Minibinder design against a Clostridium carboxypeptidase regulatory-like domain

The chemical problem at this site was to cover the aromatic and aliphatic side chains of a run of strands and loops while accommodating the charges and exposed backbone among them. Burying nonpolar surface generally helps, but buried polar groups need partners. The target was a carboxypeptidase regulatory-like domain-containing protein from Clostridium, possibly a single domain of it, and the binder was a 92-residue minibinder. All structures and binding outcomes here were computed, not measured.

Target: MQNEKKKSIILYGSNLKCSKMCKVDIVVNNKRTTIIKGNVYNTDHSPLVGAAIEVKEINCETNRFKILGYCFTDYRGEYAFSLNPSWEMRYEILIYSPLIKF

Starting binder: MEEKVKELFVEMLKSSKIFKDLDLRIDSVEVEKIREDEDGYIAYRGAAKVTINGEKYVINGILKIQDDKPKLYLMIRLVKDGKIKSISYKIQ

Here is the predicted structure of the unmutated complex.
């Protein structure tokens, strides 16, 4: 059985700490929240709507991981989620094609 | 085996706060196991085409089972007159 529509994107915590997140409210919050956004498209460049996004946090030294959570692409093929990245961790996004299409 | 998971997905969907008081008709359901770990963690993704008051929706969700305790996470997408709108809810 082939899984033809699974996509994986690997993000590293150091890359996620970049200056794009300098606008986060810091008055009482000592967390560094990073917003990750992206788009998923079909091969014909139409949006891939309803794709499932699985977010893994992987320890760079041990390769142990945990699943942080899930979200789905919207009508534009866009997804978004927040992370509190750590220098010791890398992040992997797995993309599953939608089970039901319109 | 998938039939039991489909039944659980539908049961949890219908009993959720968003849908328990609605006239919800399930038109189709699909599930797929996406993860199974040695620690007893199992995750299925699910999708259902539904009709509510004559309008069609697609509901996406994740059914997580840990130590035989299922949890359902839903993301609702609206389809009306060929247009797609995304409405996201977290339901546990």
């Amino acid at each position: 059985m082939q899984n033809e529509k699974k996509k994986s994107i690997i993000l590293y915590g150091s890359n996620l700490k970049c200056s794009k997140m300098c606008k986060v409210d810091i008055v009482v919050n000592n967390k560094r929240t990073t917003i990750i956004k992206g788009n998923v498209y079909n091969t014909d460049h139409s949006p891939l709507v309803g794709a499932a996004i699985e977010v893994k946090e992987i320890n760079c030294e041990t390769n142990r991981f945990k699943i942080l959570g899930y979200c789905f692409t919207d009508y534009r093929g866009e997804y978004a989620f927040s992370l509190n990245p750590s220098w010791e961790m890398r992040y992997e996004i797995l993309i599953y094609s939608p089970l039901i299409k319109f | 085996m998938e039939e039991k998971v489909k039944e659980l997905f539908v049961e949890m969907l219908k009993s959720s706060k968003i849908f328990k008081d609605l006239d919800l008709r399930i038109d189709s359901v699909e599930v797929e196991k996406i993860r199974e770990d040695e620690d007893g963690y199992i995750a299925y993704r699910g999708a259902a085409k539904v009709t509510i008051n004559g309008e069609k929706y697609v509901i996406n969700g994740i059914l997580k089972i840990q130590d035989d305790k299922p949890k359902l996470y839903l993301m609702i997408r609206l389809v009306k007159d060929g247009k797609i709108k995304s409405i996201s809810y977290k339901i546990q």

Each round mutated the best design so far, called the template, and was compared with it. All mutations were in the binder.

1. A43S/I62V was predicted to be beneficial and became the template. On the binder's second strand, A43 had only grazed target Y70, whereas serine hydrogen-bonded to it. The smaller valine on the third strand kept isoleucine's contacts with target Y70 and F72. The new hydrogen bond was a plausible cause, although neither mutation was tested alone.

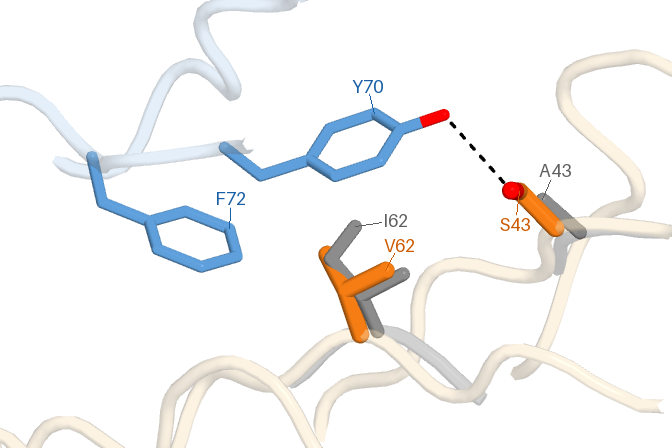
I62V and A43S beside target Y70 and F72, with old side chains gray, new ones orange and target residues blue. Throughout, dashed lines are the polar contacts of just the one model drawn; the text follows the consensus of the predictions, so the two can differ.

2. E30D/R45K was predicted to be deleterious. The shorter aspartate on the first strand largely withdrew from target L99. Lysine on the second strand still reached target L99 and hydrogen-bonded to S97, but lost arginine's contact with Y96. Reduced cover of these hydrophobic side chains may have been the cost.

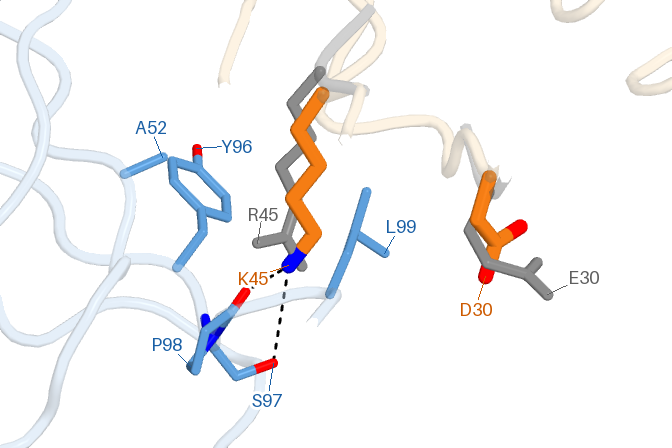
R45K and E30D with target Y96, S97 and L99.

3. For I34L/D37A, the prediction was deleterious. Leucine on the first strand met target Y70 and Y96 as isoleucine had, and position 37 had no lasting contact in either form. A salt bridge from binder E38 to target R64 disappeared. Leucine's weaker preference for strands may also have mattered.

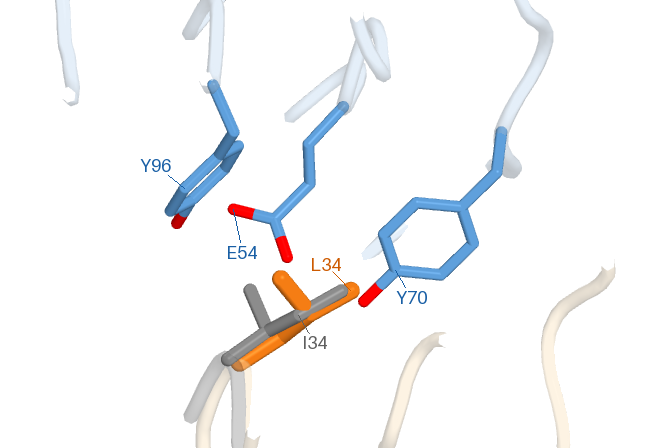
I34L with target E54, Y70 and Y96.

4. I34K/R45E was predicted to be strongly deleterious, and the binder could not be placed reliably. The pair put a charge where isoleucine had covered target Y70 and Y96, and replaced a hydrogen-bond donor to the backbone of target S97 with a carboxylate. Either could have disrupted the interface.

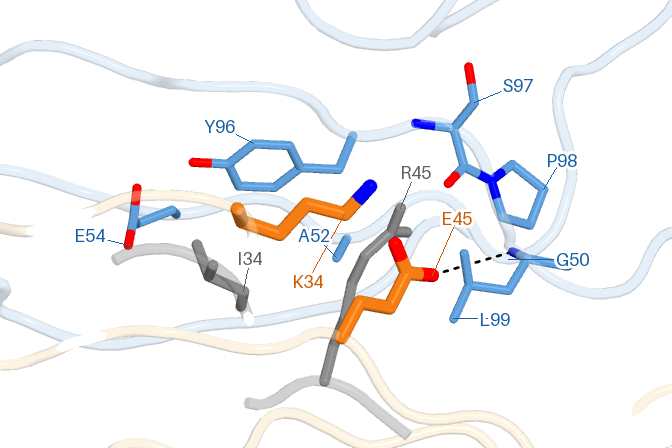
R45E and I34K with target E54, Y96, S97 and L99.

5. R35M/E38L/M75E also came out as strongly deleterious, with no dependable model of the complex. It removed the salt bridges from binder R35 to target E54 and from binder loop residue E38 to target R64. It also put a charge where fourth-strand M75 had rested against target C71 and F72.

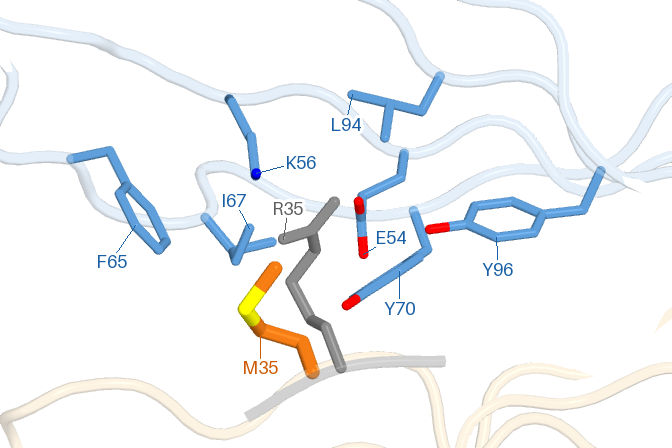
R35M with target E54, K56 and I67.

6. A strongly deleterious effect was predicted for S43M/R45K. Methionine could not replace serine's hydrogen bond to target Y70 and scarcely met the ring, while lysine again lost target Y96. Since R45K had done less harm with a different partner in round 2, the serine probably mattered.

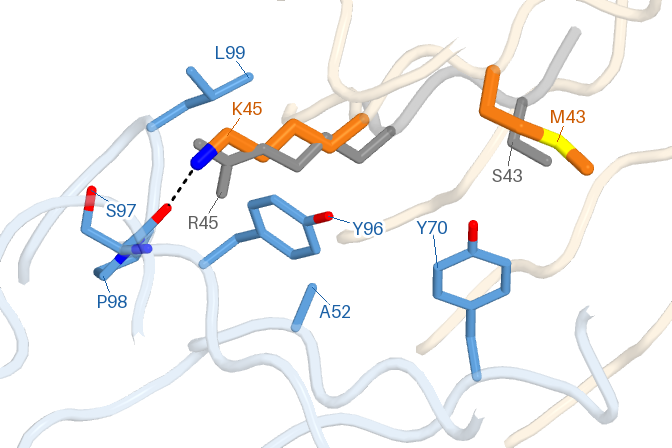
R45K and S43M with target Y70, Y96 and S97.

7. R45Q/K49R/K64E was predicted to be beneficial and was carried forward. Glutamine gave up target Y96 but kept the S97 backbone hydrogen bond and the L99 contact without carrying a charge, so Y96 contact was evidently dispensable here. Arginine lay against target I100 as lysine had, and third-strand E64 moved onto target Y70. Binder Y41 also gained target I67, and binder Y73 gained G69 and Y70, outweighing, perhaps, the loss of the binder's salt bridge to target R64.

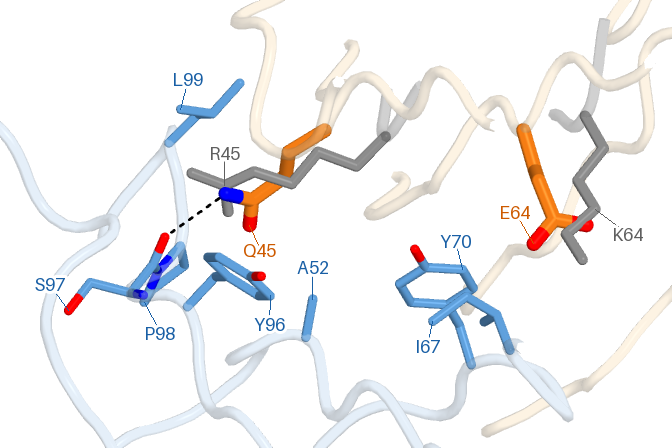
R45Q and K64E with target I67, Y70, S97 and L99.

8. Q45E/R49K/V62I was predicted to be strongly deleterious. Lysine retained target I100, and isoleucine even added target A52. Glutamate, however, exchanged the backbone hydrogen bond to target S97 for one to L99. Its carboxylate cannot donate as glutamine's amide does, which made it the leading suspect, in keeping with round 4.

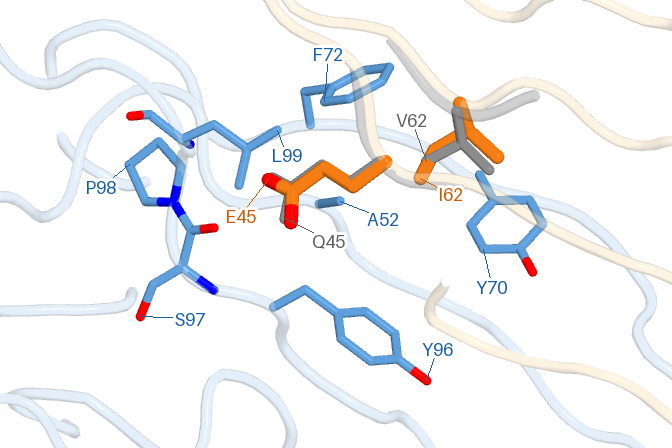
Q45E and V62I with target A52, Y70, F72, S97 and L99.

9. E32K/Y41L/S88T was predicted to be neutral, and the template stayed. Lysine on the first strand still touched target L99, though it brought a like charge near target K20. Leucine took over tyrosine's contact with target I67, and position 88 stayed clear of the interface. Preserving these nonpolar contacts seemed to suffice.

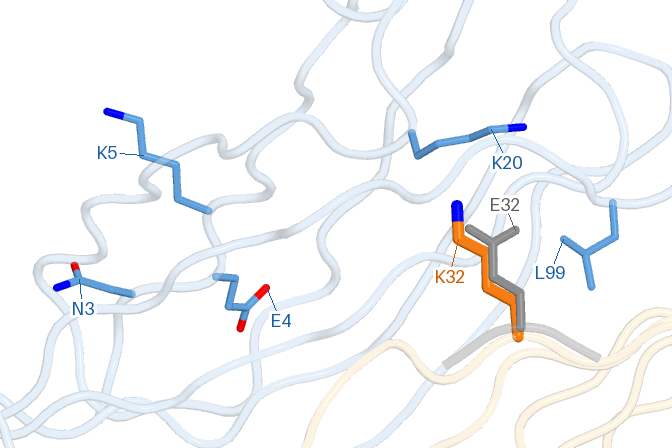
E32K with target K20 and L99.

10. Q45R/G46A/R49K proved deleterious in the prediction. Arginine kept the contacts with target S97 and L99 and added a hydrogen bond to S97, alanine remained at the fringe of L99, and lysine held I100. Binder E64 left target Y70, but new hydrogen bonds formed elsewhere, so the contacts did not readily explain the result.

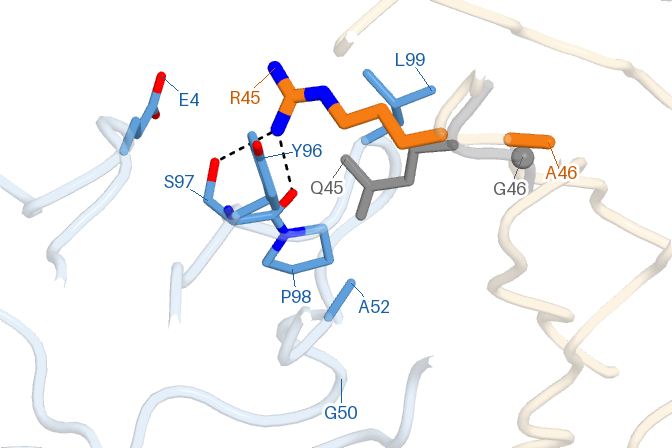
Q45R and G46A with target Y96, S97 and L99.

11. N60Y/G61A was predicted to be beneficial, giving a new template. On the third strand, asparagine had touched target G50 and F72. Tyrosine kept both, extended to P98 and I100, and hydrogen-bonded to the I100 backbone. A ring tipped with a hydroxyl seemed well suited to this nonpolar patch edged by exposed backbone. Alanine, like glycine, only brushed target F72, though it may have steadied the strand.

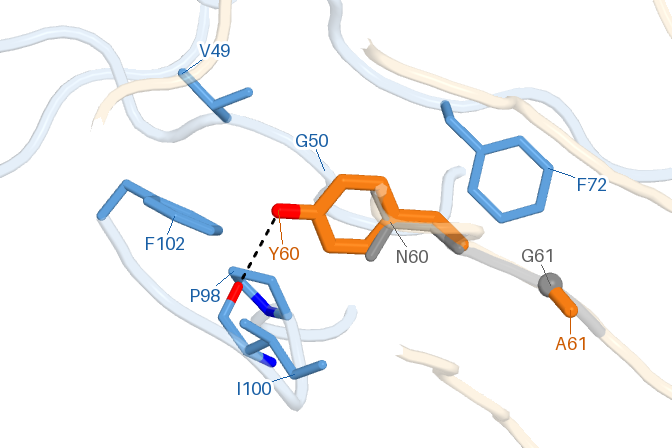
N60Y and G61A with target G50, F72, P98 and I100.

12. The prediction for M75L/I84F was deleterious. Leucine kept target F72 but lost methionine's contact with T73. Phenylalanine on the fifth strand made no lasting contact where isoleucine had met target V49 and F102. These positions appeared to need a particular shape as well as hydrophobicity.

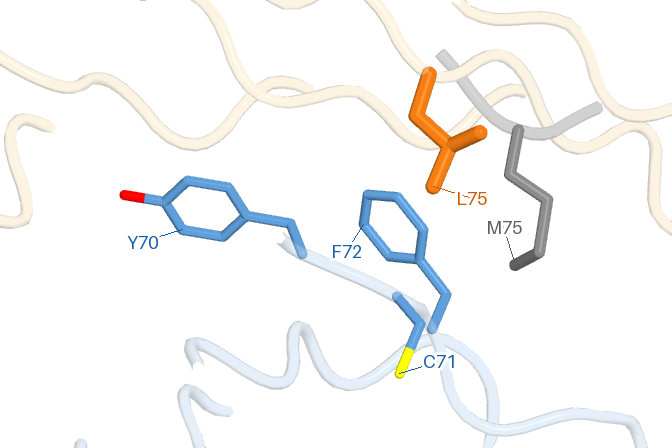
M75L with target Y70, C71 and F72, the old binder overlaid on the new pose.

13. I34L/R49K/Y73E was predicted to be deleterious. Leucine touched target Y70 as well as Y96, and lysine retained I100. On the fourth strand, tyrosine had spanned target G69, Y70 and F72, whereas glutamate reached only F72. Losing that broad ring was a likely cost, although both other mutations had appeared in earlier setbacks.

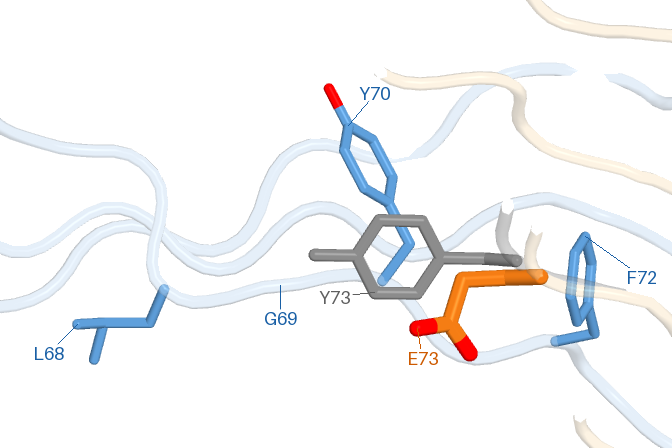
Y73E with target G69, Y70 and F72.

14. I34V/Y60W/Y73Q was predicted to be strongly deleterious, leaving the binding mode uncertain. It shortened the side chain against target Y96, removed the ring over target G69 and Y70, and replaced the tyrosine bonded to the target I100 backbone with a bulkier residue lacking the hydroxyl. Their effects could not be separated.

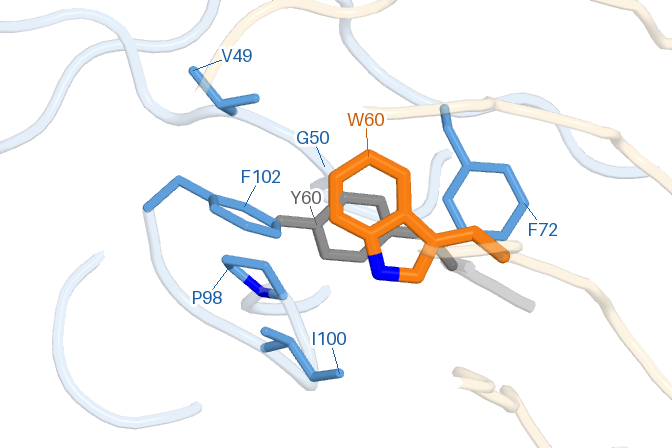
Y60W with target G50, F72, P98 and I100.

15. A47T/Y60H/A61V had a deleterious predicted effect. Histidine touched only target G50 and F72, giving up P98, I100 and the backbone hydrogen bond, presumably because it was too short. On the second strand, threonine hardly met target L99, whereas alanine had fitted against both L99 and I100. Valine remained marginal to target F72.

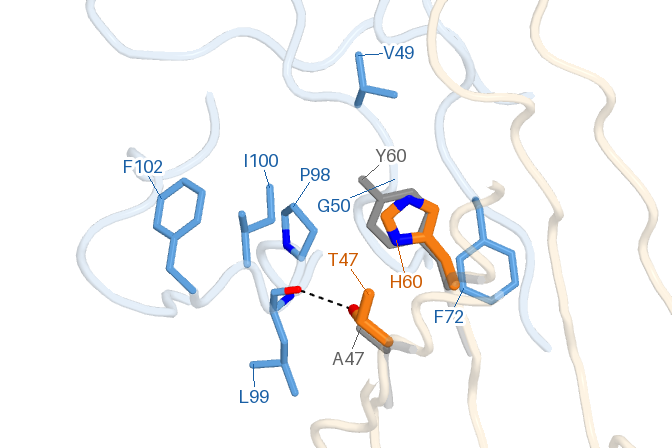
Y60H and A47T with target F72, P98, L99 and I100.

16. V58L/M75R was likewise predicted to be deleterious. Leucine on the third strand kept target F102 but lost I100, and arginine kept F72 but lost T73. Binder Y60 also lost its contact and hydrogen bond with target I100, suggesting that the larger residue nearby at 58 had disturbed it.

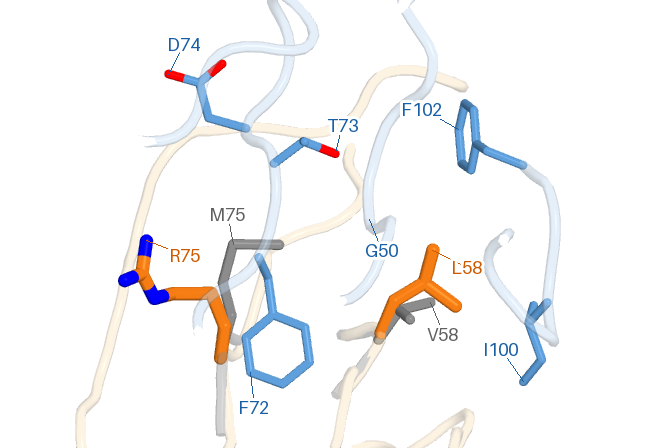
M75R and V58L with target F72, T73, I100 and F102.

17. For I34V/E64I, the predicted effect was strongly deleterious. Valine still met target Y96, while isoleucine lost even glutamate's faint contact with I67 and Y70. Binder Y41 came away from target I67, and binder Y73 from G69 and Y70. These indirect losses may have mattered more than those at the mutated positions.

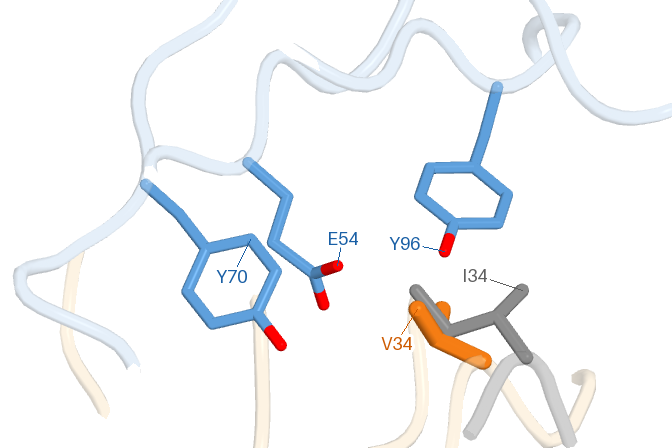
I34V with target E54, Y70 and Y96.

18. E7K/R77N/V79I was predicted to be beneficial and became the template. Position 7, in the helix, had no lasting target contact before or after. On the fourth strand, asparagine gave up arginine's contact with target D74, and isoleucine met F102 as valine had. The larger side chain may have covered that ring better, but the contacts offered no clear explanation.

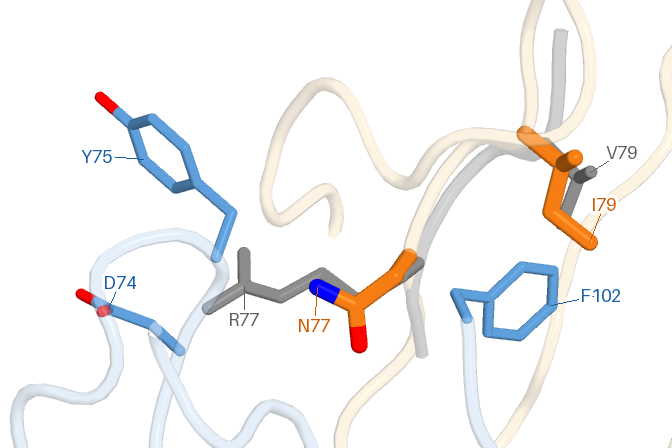
V79I and R77N with target D74, Y75 and F102.

19. R35V/E64Q was predicted to be deleterious. Valine on the first strand lost the salt bridge to target E54 and most of the contact with I67, while glutamine only skimmed I67. Relieving arginine's like-charge approach to target K56 and regaining the bridge from binder E38 to target R64 apparently did not compensate.

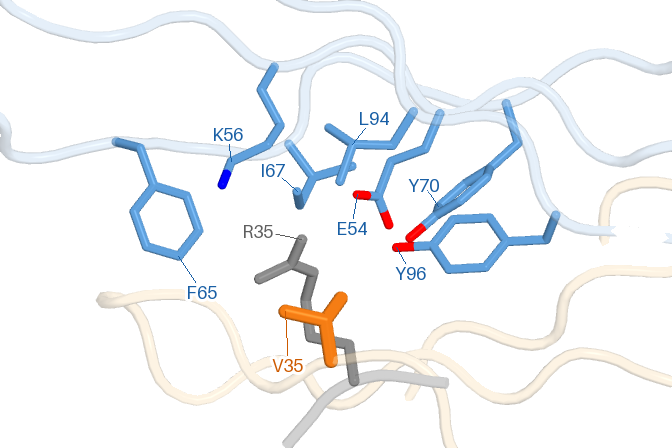
R35V with target E54, K56 and I67.

The best design was that of round 18, carrying E7K/A43S/R45Q/K49R/N60Y/G61A/I62V/K64E/R77N/V79I. It was predicted to be far better than the start, with a confidently modelled interface.

Final binder: MEEKVKKLFVEMLKSSKIFKDLDLRIDSVEVEKIREDEDGYISYQGAARVTINGEKYVIYAVLEIQDDKPKLYLMINLIKDGKIKSISYKIQ

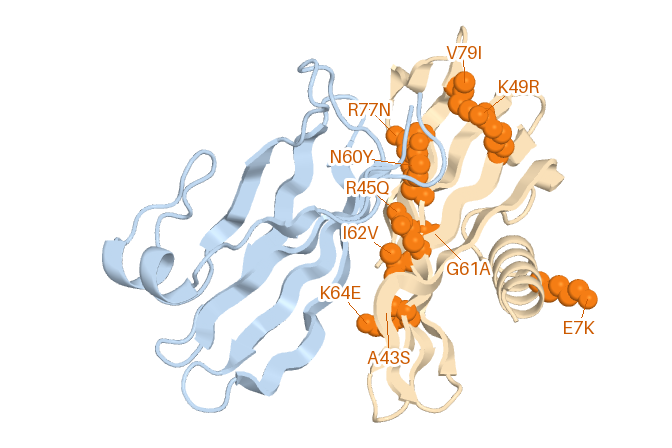
The final complex, with the target pale blue, the binder pale orange and side chains that differ from the start as orange spheres.

The predictions favored a binder sheet that covered the target's hydrophobic residues and supplied a few well-placed polar partners, although mutations always came in groups and individual preferences remained inferences. Around target Y70 and F72, they favored binder tyrosine at 73, valine at 62, methionine at 75 and a small hydrogen-bonding serine at 43. Along the target's C-terminal loop, they favored a neutral donor, glutamine, at binder 45 for the S97 backbone, and tyrosine at binder 60 to cover P98 and bond to the I100 backbone. Binder A47 and R49 flanked target I100, while beta-branched residues at binder 58, 79 and 84 covered target F102. At the other end, the favored binder residues were isoleucine at 34 against target Y96, arginine at 35 for target E54, and glutamate at 64.

The predictions argued against a carboxylate at binder 45, charges at 34 or 75, loss of R35 or either tyrosine at 60 and 73, and extra bulk at 43, 47, 58 or 84. Even conservative replacements of binder I34 appeared only in poorer designs, while positions 32, 41 and 88 seemed more tolerant.